Scientist: The target is an HPr-rel-A system PqqD family protein from Bacteroidota: MKITEDIKISDNGFVFNSRTGDSFNLNPFALELMKNIEAEKSFDQIKTEVMEKYDIDDLSFEKDFYEFCALLKHHQIVLQDNPLDFK

The starting minibinder is: NNNGLMSLQENDDEESLKAYLSSLSTKAQVEFYRWILKEAKRYYKKTEKKLKKDPGSKSLQKLLKKHAEAIKIYKKLLKEAEAKLAKEEAAAN

Every structure and binding outcome here is computed, not measured.

Is the N11V variant, changed in a binder loop, predicted to bind more strongly?

Colleague: No, it appears comparable, so the start remains the working design. Valine keeps the backbone hydrogen bond to target Ser23 but loses asparagine's side-chain bonds to Ser23 and Asn25. New packing against Asn25 and a bond from binder Tyr20 to the backbone of target Phe14 may compensate.

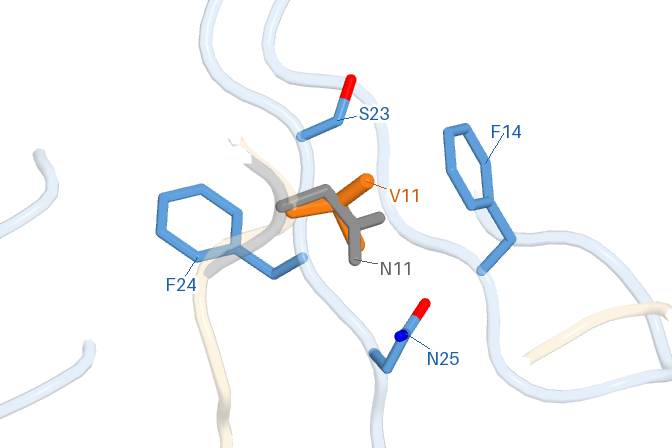
N11V with target Phe14, Ser23, Phe24 and Asn25, showing the old side chain in gray, the new in orange and target residues in blue. The close-ups each come from a single predicted structure, whose polar contacts are dashed; a bond that most other predictions lack is treated as absent in the text.

Scientist: If we introduce N1S, Y20T and F32M, should we expect improvement?

Colleague: Yes, a large improvement is expected, and this becomes the working design. In helix 1, Tyr20 lies against target Asn12 and Asn25; threonine contacts Phe14 and Asn25 and bonds to Asn12 through its backbone. In helix 2, flexible Met32 keeps phenylalanine's contact with target Phe14 and adds Lys8 and Ser10. Binder position 1 makes no lasting contact either way. No single change can be credited.

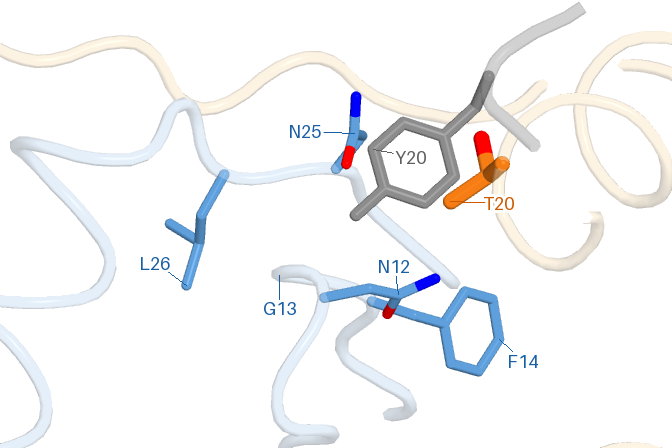
Y20T with target Asn12, Phe14 and Asn25.

Scientist: Is M6I, in the binder's opening loop, bad news for binding?

Colleague: No, the prediction is neutral, and Met6 stays. Isoleucine still meets target Phe29, Leu33, Asp64 and Phe68, trading Phe61 and Phe65 for Ala30. This largely hydrophobic patch seems to accept either nonpolar shape.

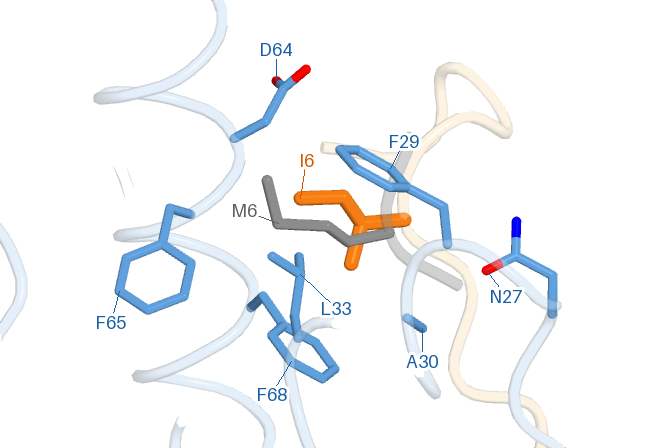
M6I with target Phe29, Ala30, Leu33 and Phe68.

Scientist: What is the expected effect of M6E, L17F and K66Y?

Colleague: Binding is expected to fall sharply, so none is kept. Beforehand, Met6 occupies the hydrophobic patch, Leu17 in helix 1 touches target Phe14, and Lys66 in helix 3 forms a salt bridge with target Asp22. The variant cannot be placed reliably, so its contacts are unknown. Burying glutamate's charge is one plausible cost.

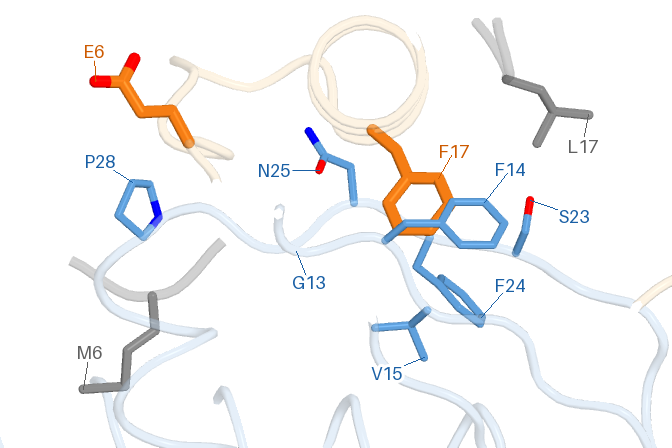
M6E and L17F laid onto the earlier design's pose, with target Phe14, Phe24 and Pro28.

Scientist: Does M6E impair binding when combined with S23V and Y43F?

Colleague: Yes, predicted binding is impaired, and the working design stands. Glu6 leaves the hydrophobic patch and only grazes target Asn27, while binder Leu5 and Ser7 each lose a bond to that residue. Loop residue Val23 and helix 2's Phe43 replace hydrogen bonds to target Asn12 and Asp6, respectively, with packing. Charge at position 6 again looks unsuitable, though the missing hydroxyls may contribute.

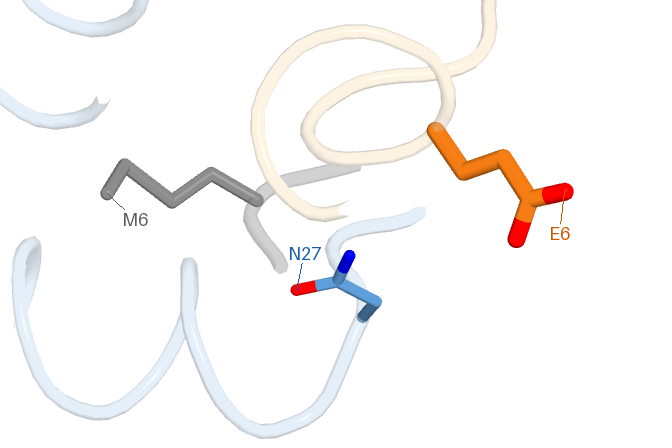
M6E with target Asn27, the old binder laid onto the new pose.

Scientist: With S7V, E10S and S23Y, is binding tighter or looser than the working design's?

Colleague: Looser, by prediction, so they are dropped. Loop residue Val7 preserves the backbone bonds to target Asn27. In the strand, Ser10 still touches target Phe24 and removes a negative charge near Asp22. Bulky Tyr23, however, loses serine's bond to target Asn12, which may explain part of the decline.

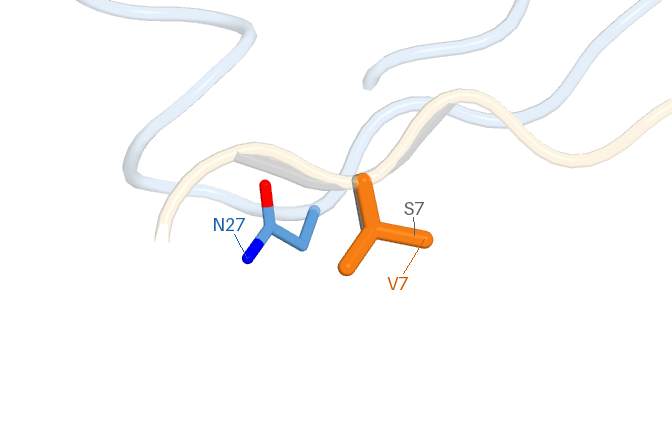
S7V with target Asn27.

Scientist: Is L17I, in helix 1, predicted to strengthen binding?

Colleague: Yes, it appears to bind more strongly and becomes the working design. Leucine rests against target Phe14, whereas isoleucine, branching nearer the backbone, only brushes Phe14 and Ser23. These contacts don't explain the gain.

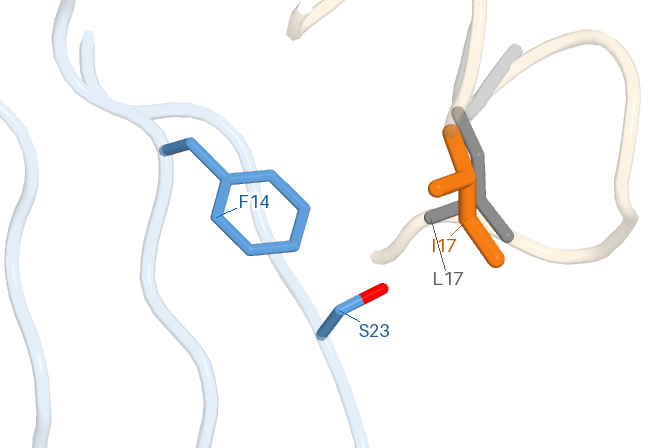
L17I with target Phe14 and Ser23.

Scientist: Should we expect L5Y, in the opening loop, to improve the binder?

Colleague: No, expect no meaningful difference; Leu5 stays. Both residues contact target Phe29 and Ile56 and bond to Asn27. Tyrosine's side chain bonds to target Asp64 where leucine uses its backbone, perhaps an even exchange.

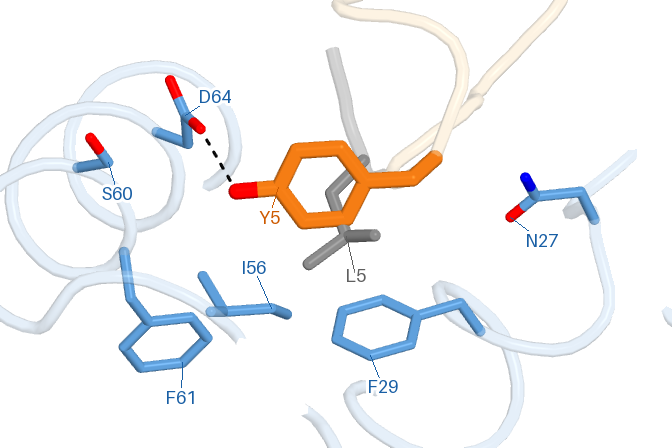
L5Y with target Asn27, Phe29, Ile56 and Asp64.

Scientist: Are T20W, L21P and E39D bad news?

Colleague: Yes, predicted binding suffers greatly, and they are set aside. Trp20 loses threonine's backbone bond to target Asn12. Pro21 gives up leucine's contact with target Phe14 and may distort helix 1, since proline lacks a backbone amide hydrogen. In helix 2, Asp39 adds a bond to target Ser18 but sits near negatively charged Asp6.

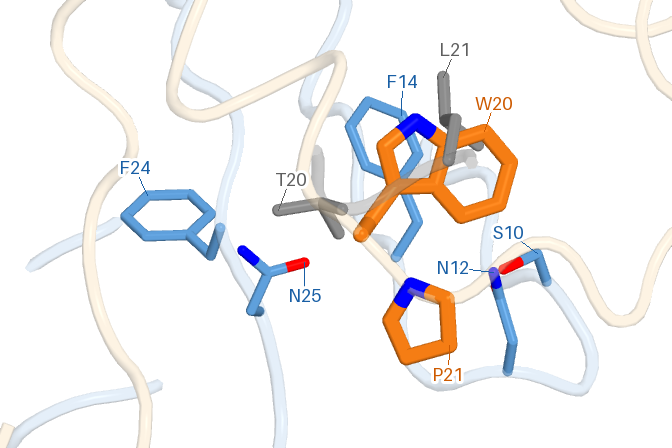
T20W and L21P with target Asn12, Phe14 and Asn25.

Scientist: Briefly, what should N11V do in the current working design?

Colleague: It is expected to enhance binding, and it is carried forward. Valine keeps the backbone bond to target Ser23 and loses the side-chain bond. Binder Lys66, His67 and Tyr74 gain contacts with target Asp22, Ser18 and Phe14, respectively. Unlike at the start, Asn11 has no bond to target Asn25 to surrender, which may make the change cheaper now.

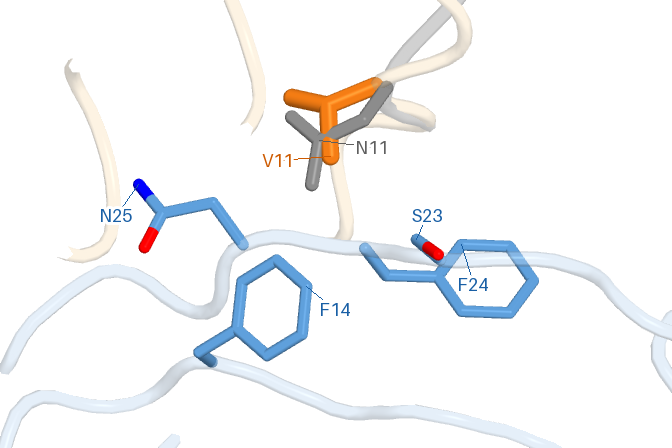
N11V with target Phe14, Ser23, Phe24 and Asn25.

Scientist: Do L24R, L63F and Y74F impair binding?

Colleague: Yes, modelled binding weakens, so none is retained. Loop position 24 still touches target Asn12, and helix 3's position 63 still touches target Thr20. Farther along that helix, Phe74 keeps target Phe14 but loses tyrosine's contact with Phe16 and bond to Ser23. The hydroxyl may matter, though this design doesn't isolate it.

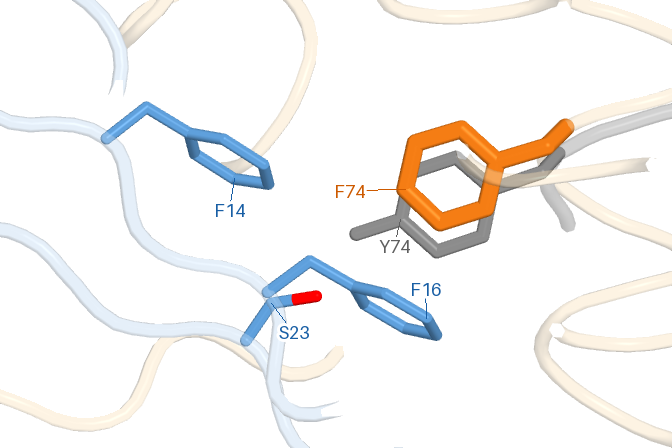
Y74F with target Phe14, Phe16 and Ser23.

Scientist: Do L8D, I36V and Y43E make binding tighter or looser?

Colleague: Far looser, the prediction says, and the working design stands. Strand residue Leu8 nestles among target Phe24, Leu26, Leu71 and Ile77; aspartate holds no stable contact, probably because its charge prefers water. Binder Met6 also loses target Phe29 and Leu33. In helix 2, Val36 keeps target Phe16, while Glu43 loses Arg19 and the bond to Asp6.

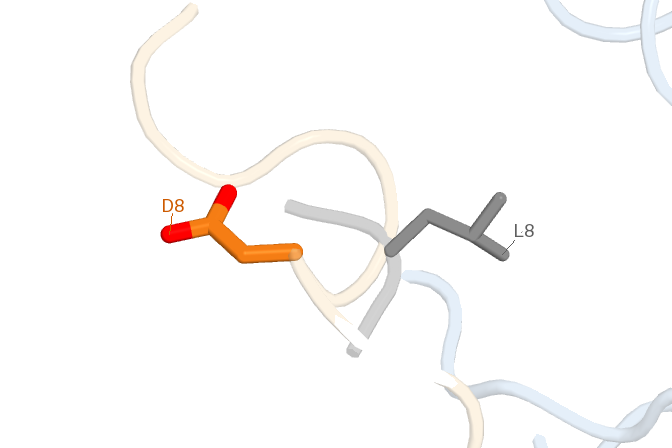
L8D, the old binder laid onto the new pose, with no target residue close enough to draw.

Scientist: Is a design with Q9Y, L63E and K66S predicted to bind more strongly?

Colleague: No, it appears weaker and is not adopted. Strand residue Tyr9 keeps the backbone bond to target Asn25 and adds side-chain contacts there. But Glu63 only skims target Thr20, where leucine rests, and Ser66 loses the salt bridge to target Asp22. The helix 3 losses plausibly outweigh the gains.

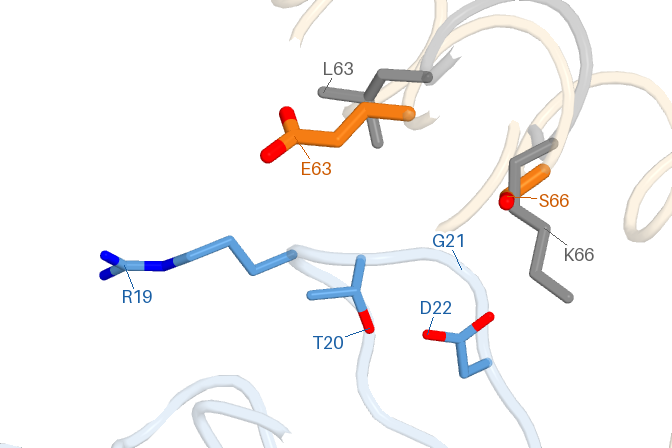
K66S and L63E with target Arg19, Thr20, Gly21 and Asp22.

Scientist: If we introduce S7N, Q9K and M32R, should the binder improve?

Colleague: No, expect a decline, so these are left out. Binder positions 7 and 9 keep their backbone bonds to target Asn27 and Asn25. Arg32 bonds to target Ser10, but loses methionine's contact with Phe14 and brings positive charge beside Lys8, a possible source of repulsion.

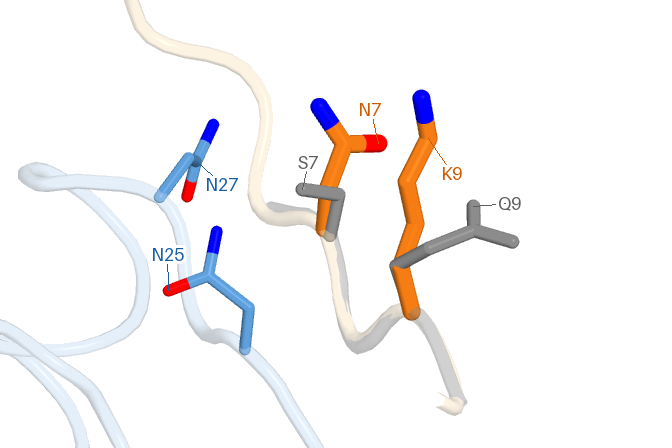
S7N and Q9K with target Asn25 and Asn27.

Scientist: Is E10Y, in the strand, bad news?

Colleague: No, it is predicted to be neutral, and Glu10 stays. Tyrosine keeps target Phe24 and replaces the like-charge approach to Asp22 with a hydrogen bond. Binder Lys66 loses its packing against that aspartate, possibly offsetting any benefit.

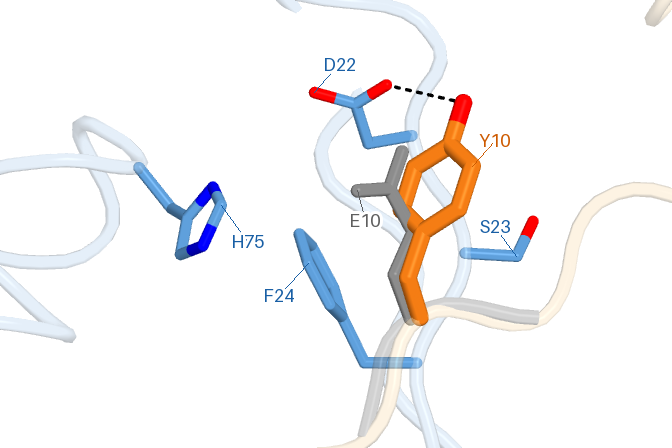
E10Y with target Asp22 and Phe24.

Scientist: What is the expected effect of E39D alone, in helix 2?

Colleague: Essentially none is expected, so Glu39 remains. The shorter aspartate still touches target Ser18 and adds a bond to it, but approaches like-charged Asp6. This suggests the earlier large decline involves T20W, L21P or both.

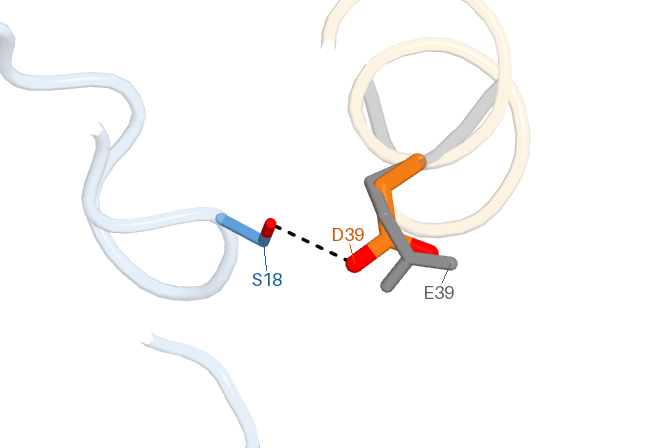
E39D with target Ser18.

Scientist: Does W35H, also in helix 2, impair binding?

Colleague: No, predicted binding is left about intact; Trp35 stays. Tryptophan spans target Lys8 and Phe16, while the smaller histidine reaches only Lys8, and binder Met32 loses target Phe14. The large ring seems dispensable.

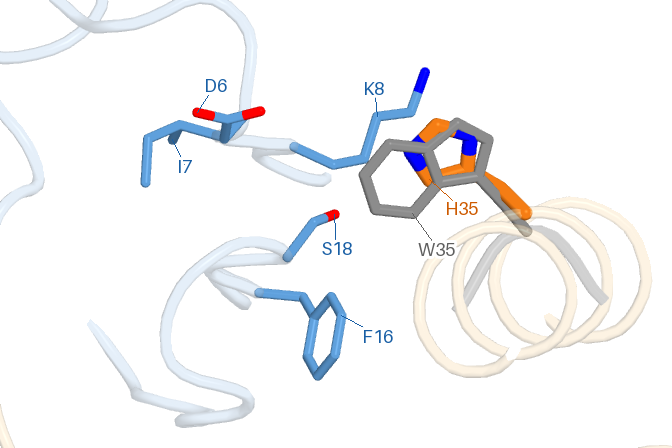
W35H with target Lys8 and Phe16.

Scientist: Does E10L make binding tighter or looser?

Colleague: Neither; it is predicted to bind about as well, so Glu10 is retained. Leucine removes the charge and lies against target Asp22 and Phe24, while binder Lys66 loses packing with target Gly21 and Asp22. Relieving that apparent repulsion again brings no clear gain.

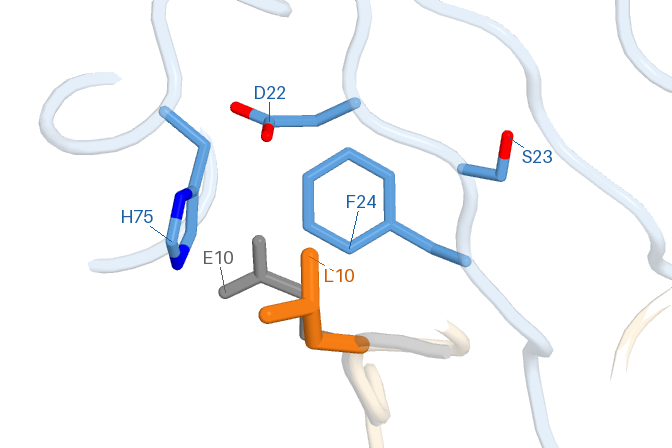
E10L with target Asp22 and Phe24.

Scientist: Which design ranks best overall?

Colleague: The one carrying N1S, N11V, L17I, Y20T and F32M, predicted to bind far better than the start, with a confidently modelled interface: SNNGLMSLQEVDDEESIKATLSSLSTKAQVEMYRWILKEAKRYYKKTEKKLKKDPGSKSLQKLLKKHAEAIKIYKKLLKEAEAKLAKEEAAAN

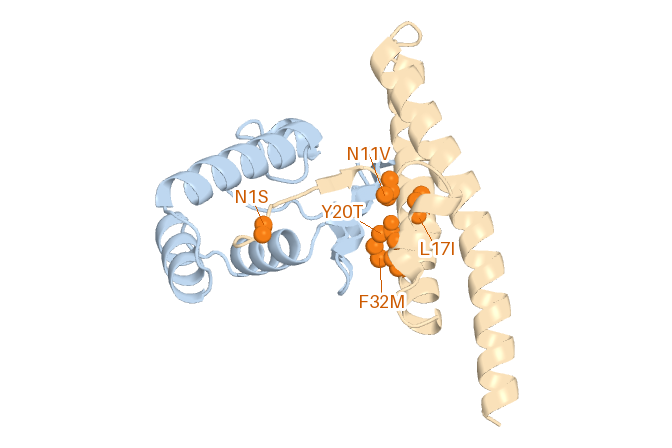
The final complex, with the target pale blue, the binder pale orange and side chains that differ from the start as orange spheres.

Scientist: What does this target want from a binder?

Colleague: The predictions favor nonpolar side chains at binder positions 6 and 8, facing the target's hydrophobic surfaces around Phe29 and Phe24. Binder positions 7, 9 and 11 pair through their backbones with target Asn27, Asn25 and Ser23, with valine preferred at 11 in the later context. Around target Phe14 and Asn12, they favor Ile17, and Thr20 together with Met32. The best design also keeps hydrogen bonds from binder Ser23, Tyr43 and Tyr74, and the Lys66 salt bridge. Binder positions 5, 10, 35 and 39 tolerate the single changes tried.

The predictions disfavor acidic residues at binder positions 6 and 8, proline in helix 1, arginine beside target Lys8, and loss of those polar contacts, though each warning comes from designs with several changes at once.